# Two Helices on the Face of a Lactobacillales Acetyltransferase

The target is an acetyltransferase from Lactobacillales, possibly one domain of a larger protein. Its binding site is a face of strands and adjoining loops, against which a 63-residue minibinder lays two helices.

Target sequence: MSNYKNRQLLNEINSSNIEQSEKNQKIKELLNVNENLYVTIESPFYFDCGTNIHFSGFFHANMNCTFLDYGDIFFGKNVILGPGVSIYTVNHSLEPAKRFSLEAGTVTIGDNVWIGGSSVINPGITVGNNSVIASGSVVTKSVPENVLVGGNPAKIIKIL

Starting binder: SEEAEIIRATLRELMALRNRIRENYGSDDDDDDDDDDDEEYEEGMEFIANMFKAIEAVLEELA

The two are predicted to dock like this:
């Protein structure tokens, strides 16, 4: 299915006046999520492609999340996102001669991760297992396992 | 402190999220026999509870 058709279907889901459980079933179908996985994404939400977001288990995202999935986004099991979280896998090149080219950077979110609301995950970032991104954080460097990070740019606040 | 306030905000969001997940799933009155994902849901809810305790402990150390 073309990216344009996927975004049309997304817009229909986001604007529909149907129950959340029914929306969620349509969302899982749109994103080709394995039916056996407990995956919930509250609408509205946004993506570039809709084909490059991968789930491994329990997942819940609150409303207004954005997944720029030109590159791949991998979620481990037991991942929860607060409202308005943005995960970016694409940038324009920093080299002026390549400015109009897109560069993809895979984002990998490990197991047992909480990403607080209004946080931003930049391209190419790995968030290690059992880590927490405090609300309002901008993650510019990969996050090791078992830490709480926060701020813009995000820094380790505590080892968990 | 500034860190403590960030952590308090994060805890409030986690609590609200836990409540929303329970409201969306935990009703036995749905008459939905889709029991196959109950174990995954329960594991997810246990994860959320453990995360809440861990973050709460951090907040107590900063206070």
């Amino acid at each position: 299915m073309s990216n344009y058709k996927n975004r049309q279907l997304l817009n229909e889901i986001n604007s529909s006046n149907i129950e959340q459980s029914e929306k969620n079933q349509k969302i899982k179908e749109l994103l080709n999520v394995n039916e056996n996985l407990y995956v919930t994404i509250e609408s509205p939400f946004y993506f570039d492609c809709g084909t490059n977001i991968h789930f491994s288990g329990f997942f819940h995202a609150n409303m207004n999340c954005t997944f720029l999935d030109y590159g791949d986004i991998f979620f481990g099991k037991n991942v929860i996102l607060g409202p308005g979280v943005s995960i970016y896998t694409v940038n324009h090149s920093l080299e002026p001669a390549k400015r109009f080219s897109l560069e993809a950077g895979t984002v990998t979110i490990g197991d047992n991760v909480w990403i607080g609301g209004s946080s931003v995950i930049n391209p190419g970032i790995t968030v290690g297992n059992n880590s927490v991104i405090a609300s309002g954080s901008v993650v510019t460097k990969s996050v090791p396992e078992n830490v709480l990070v926060g701020g813009n740019p995000a820094k380790i606040i505590k080892i968990l | 402190s500034e860190e403590a306030e960030i952590i308090r905000a994060t805890l409030r969001e986690l609590m609200a999220l836990r409540n929303r997940i329970r409201e969306n799933y935990g009703s036995d009155d749905d008459d939905d026999d889709d029991d196959d994902d109950d174990e995954e849901y329960e594991e997810g809810m246990e994860f959320i509870a453990n995360m809440f305790k861990a973050i709460e402990a951090v907040l107590e150390e900063l206070a």

All structures and outcomes here are computed, and none is measured. Each variant is compared with the parent sequence, the best design up to that point. Mutated positions always belong to the binder.

## The strand face and the loop at target Y38

If you make E to H at position 13, L to E at 14, I to D at 21 and I to V at 55, predicted binding goes down. The variant has no reliable pose. In the parent, E13 hydrogen-bonds to target S135 and the G117 backbone, while L14 and I21 cover target W114, F58 and H60. Placing acids against these rings is one plausible cost.

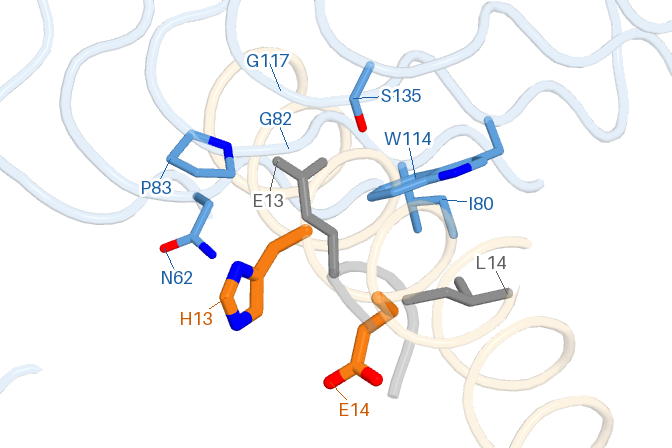
E to H at 13 and L to E at 14, overlaid on the parent's pose near target W114, G117 and S135, with old side chains gray, new ones orange and target residues blue. The close-ups each come from a single predicted structure, whose polar contacts are dashed; only those that persist from model to model count as bonds in the text.

The modelled interaction suffers in a variant with Y to R at position 41, G to Y at 44 and M to I at 51. Again the binder finds no settled placement. The parent's Y41 rests on target Y38, and its M51 on target W114 and V132. Binder G44 lies close to target F58 and N78, where a tyrosine may lack room.

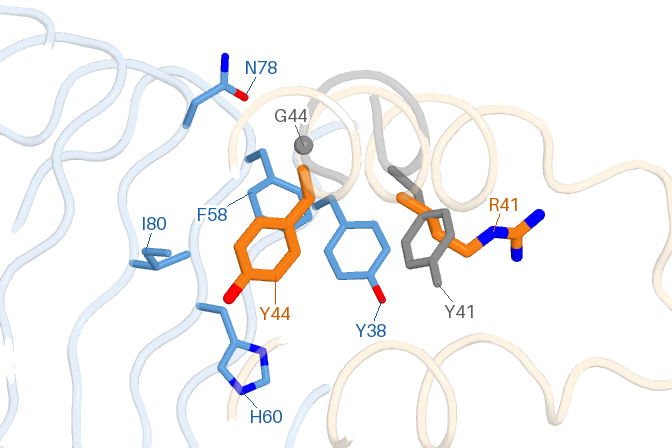
G to Y at 44 and Y to R at 41, overlaid on the parent's pose near target Y38, F58 and N78.

Once D to G at position 37, E to Q at 40 and F to Y at 47 are in the sequence, expected affinity is about unchanged. Binder G37, like the aspartate, only grazes target Y38. Binder Q40 keeps a hydrogen bond to the target's Y38 backbone and trades the one to F58 for N36. Binder Y47 leaves target V113 but bonds to the N112 and W114 backbones. These exchanges may cancel, and the parent stays.

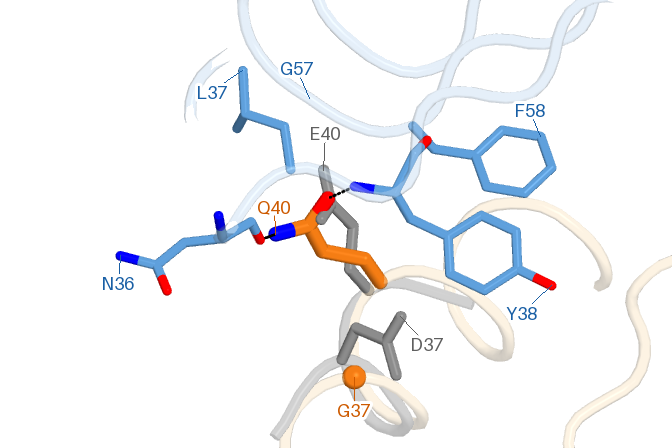
E to Q at 40 and D to G at 37, beside target N36, Y38 and F58.

If you make L to F at position 14, E to Q at 40 and G to A at 44, predicted binding goes up sharply. Binder F14 takes over the contact with target W114, and Q40 bonds as in the previous variant. Binder A44 packs against target F58, which glycine scarcely reached. A methyl group can both fill a small gap and steady a helix, though no mutation is isolated here. This becomes the parent sequence.

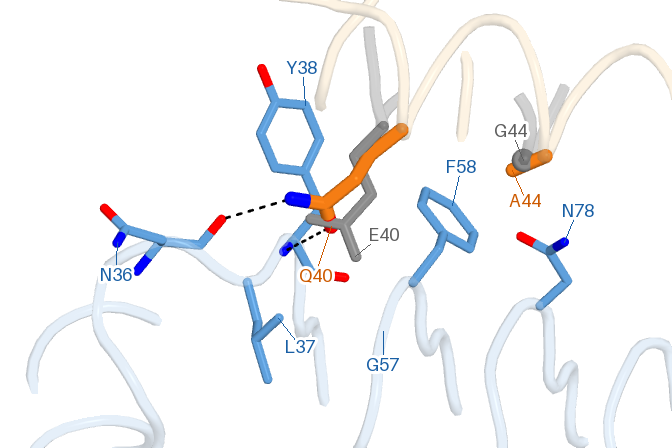
E to Q at 40 and G to A at 44, beside target N36, Y38 and F58.

## The surface around target F58 and I80

The computed interaction suffers with E to Q at position 3, I to L at 21 and Y to W at 25. Binder Q3 still meets target I157. However, binder L21 keeps target H60 while losing F58, and binder W25 keeps target Y38 while losing F58 and tyrosine's hydrogen bond to T40. Shape may matter here as much as hydrophobicity.

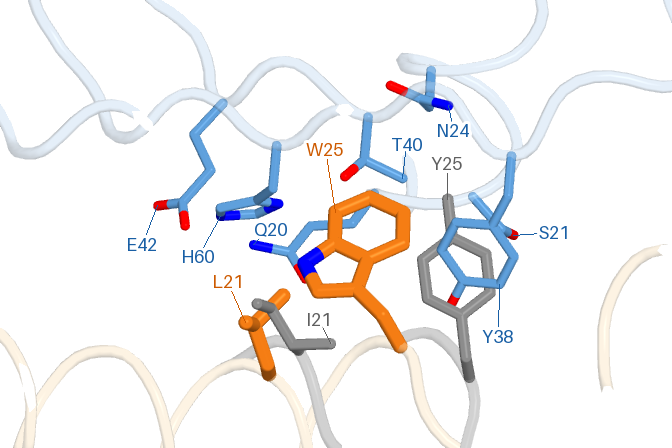
Y to W at 25 and I to L at 21, near target Y38, T40 and H60.

Once L to V at position 17, Y to R at 41 and F to S at 47 are in place, predicted affinity is lower. Binder V17 retains target I80 but not H60, and binder R41 still lies on target Y38. Serine at 47 hydrogen-bonds to target N112 but gives up the ring's packing on target I80 and V113, probably a poor trade.

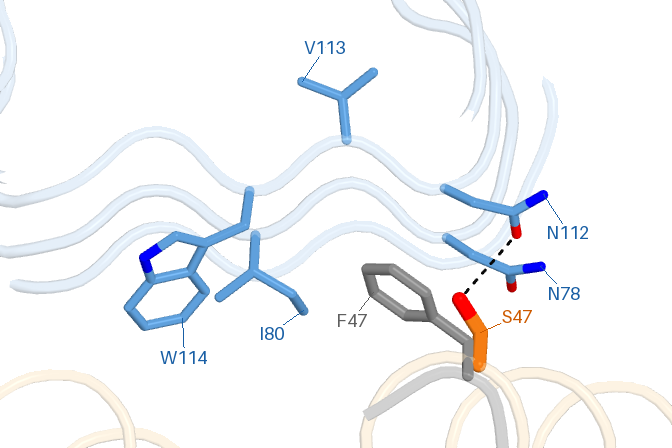
F to S at 47, near target N78, I80, N112 and V113.

If you make F to M at position 14, F to W at 47 and I to L at 55, modelled binding stays roughly put. Binder M14 remains on target W114, and binder W47 covers the same residues as phenylalanine, suggesting room for a larger ring. Binder L55 keeps target L148 but leaves V132 and L160. The parent is retained.

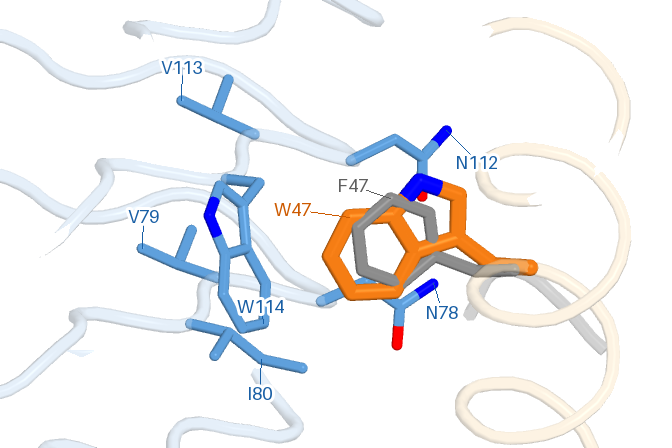
F to W at 47, near target N78, I80, N112 and V113.

## The loops at target G117 and S135

The predicted interaction suffers badly with T to Y at position 10, Y to I at 25 and I to V at 55. No dependable pose emerges. The parent's T10 hydrogen-bonds to both the side chain and backbone of target S135, an arrangement that bulky tyrosine is unlikely to reproduce. The other mutations shrink side chains that covered target Y38 and V132.

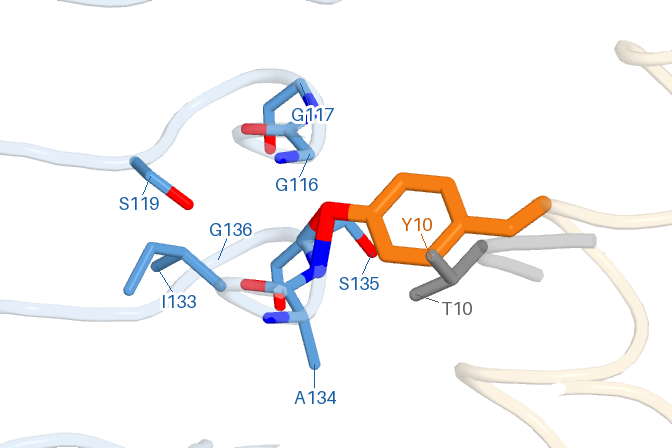
T to Y at 10, near target G117, A134 and S135.

Once E to D at position 13, Y to E at 25 and A to V at 44 are introduced, expected affinity is much lower. The binder's placement becomes uncertain. Aspartate keeps the charge of binder E13 but may be too short to reach target G117 and S135. Position 25 also loses the ring that met target Y38, and valine may crowd target F58.

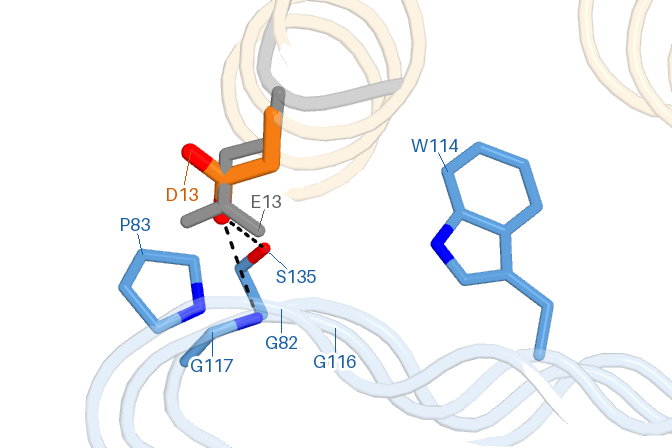
E to D at 13, near target P83, G117 and S135.

If you make E to D at position 13, F to D at 14, I to Q at 21 and V to P at 58, computed binding drops steeply. There is no trustworthy pose to inspect. Besides the shortened acid at 13, polar groups replace those that covered target W114 and F58. Proline may also distort helix 2 where valine met target K158.

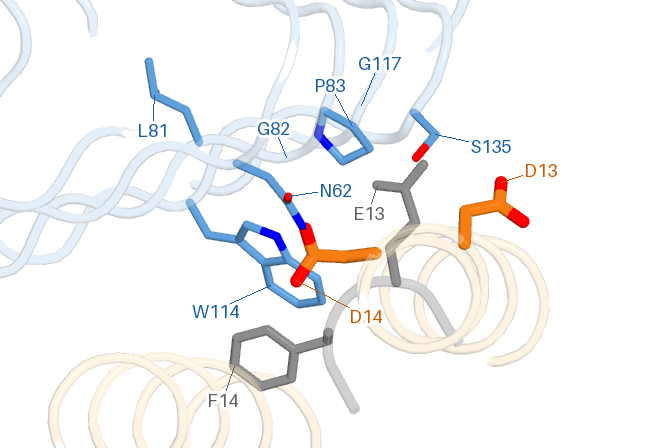
E to D at 13 and F to D at 14, near target W114, G117 and S135.

## Helix 1 along target I80 and T40

The modelled interaction benefits from L to A at position 17, N to L at 24 and Y to F at 41. Binder A17 loses target H60 and only brushes I80. Binder L24 packs on target T40, which asparagine hardly touched, and binder F41 holds target Y38 without a hydroxyl. The new packing at 24 may contribute, but the contacts do not settle the cause. All three carry forward in the new parent.

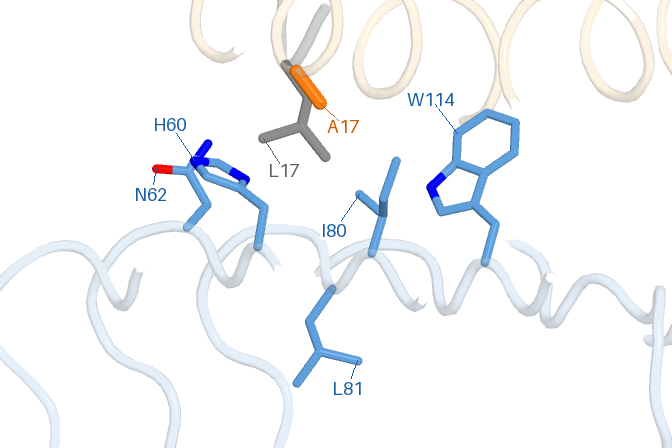
L to A at 17, near target H60, I80 and W114.

Once R to D at position 20, I to N at 21 and L to M at 24 are in the sequence, predicted affinity is far lower. The model cannot place this variant with confidence. The parent's R20 forms a salt bridge with target E42, which aspartate would be expected to repel. Asparagine also removes nonpolar cover from target F58, H60 and I80.

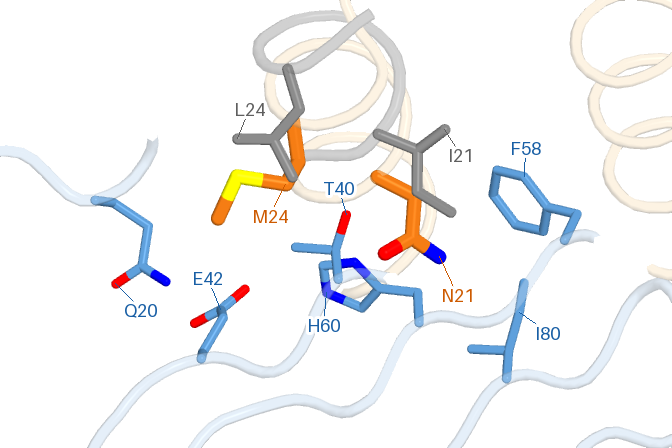
L to M at 24 and I to N at 21, near target T40, E42, F58 and H60.

## The region around target W114 and V132

If you make F to M at position 14, M to F at 51 and E to Q at 56, expected binding hardly moves. Binder M14 adds target V132 to its W114 contact. Binder F51 extends beyond target N130 and V132 to N112, V113, W114 and S131, while position 56 has no lasting contact either way. Broader contact brings no evident gain, and the parent stays.

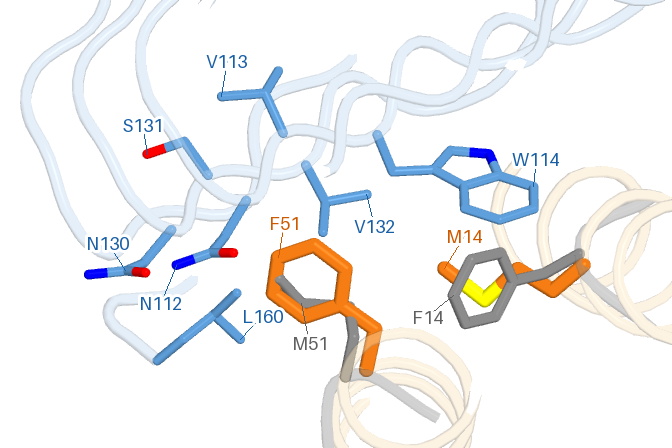
M to F at 51 and F to M at 14, near target W114, N130 and V132.

The predicted interaction benefits from F to M at position 14, A to I at 17, D to I at 37 and I to L at 55. Binder M14 stays on target W114, and binder I17 joins it. Binder I37 packs on target Y38, replacing a backbone hydrogen bond, while binder L55 keeps target V132 but loses L148 and L160. The mutations at 14 and 55 appeared earlier in a neutral variant, which points tentatively to the isoleucines. This is the new parent sequence.

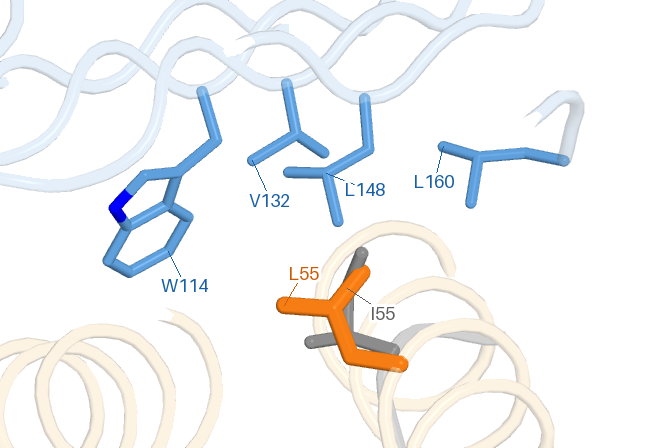
I to L at 55, near target V132, L148 and L160.

Once I to D at position 17, L to F at 24 and A to Q at 44 are present, modelled affinity is much lower. Yet all three gain contacts: binder D17 hydrogen-bonds to target N62 and W114, binder F24 adds target T40 and H60, and binder Q44 adds target N78 and I80. Burying an acid may cost more than its bonds return. Binder T10 also loses its bond to the target's S135 backbone, and binder F47 leaves target I80.

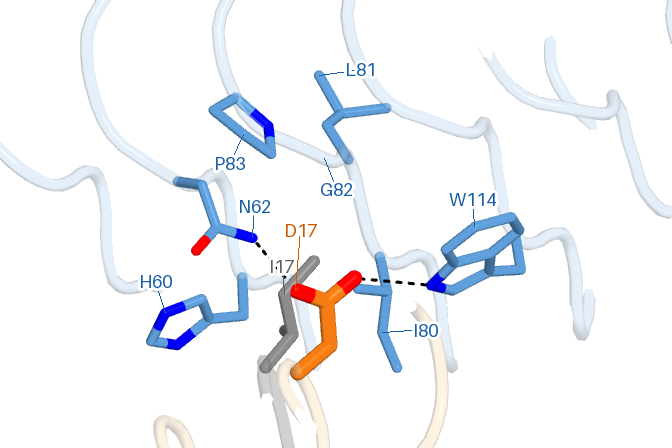
I to D at 17, near target N62, I80 and W114.

If you make D to E at position 28, L to M at 55 and V to W at 58, predicted binding goes down. Binder E28, in the connecting loop, just reaches target S21. Binder W58 spreads from target K158 onto L148 and L160, but binder M55 only skims target V132, and binder F47 loses target V113. The large ring may be displacing helix 2. The parent is retained.

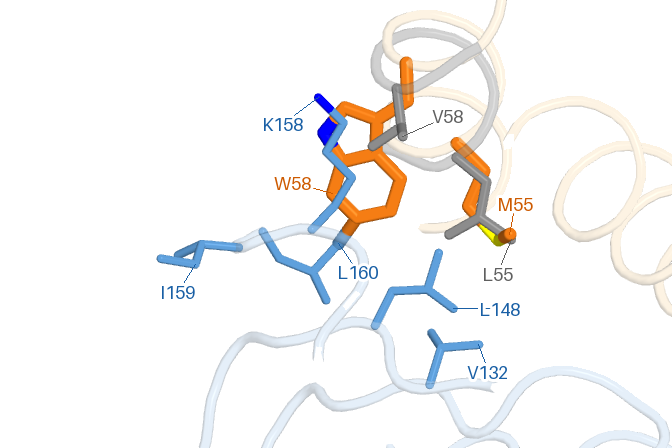
V to W at 58 and L to M at 55, near target V132, L148, K158 and L160.

## The interface as a whole

The best design is the last parent sequence: SEEAEIIRATLREMMAIRNRIRELYGSDDDDDDDDDIDEQFEEAMEFIANMFKALEAVLEELA

It differs from the start by M14, I17, L24, I37, Q40, F41, A44 and L55. Its predicted binding is far better, and its interface is modelled with confidence.

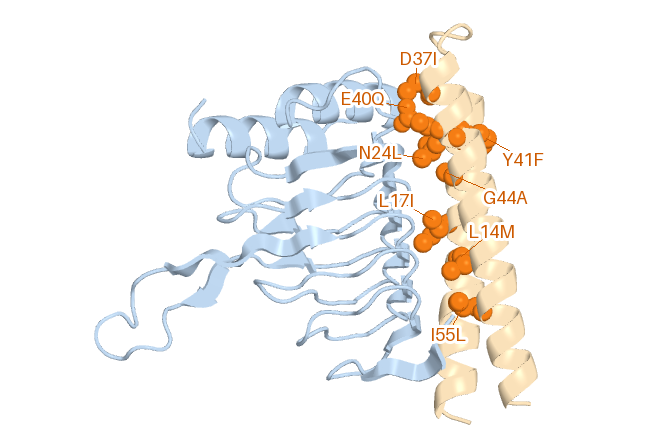
The final complex, with the target pale blue, the binder pale orange and side chains that differ from the start as orange spheres.

Because mutations come in groups, individual preferences remain inferences. The predictions favor nonpolar cover for the target's aromatic residues: methionine or phenylalanine at binder position 14 and isoleucine at 17 for W114, isoleucine at 21 and alanine at 44 for F58, and Y25, I37 and F41 of the binder for Y38. They also favor an aromatic ring at 47 over target I80, methionine or phenylalanine at 51 and leucine or isoleucine at 55 near target V132, and leucine at 24.

The favored polar anchors are binder T10 and E13 at the target's S135 and G117 loops, binder R20 opposite target E42, and binder Q40 along the backbone of target N36 and Y38. The predictions disfavor acids at 14, 17, 20, 21 and 25, a shorter acid at 13, anything larger than alanine at 44, valine at 55, and tryptophan or proline at 58.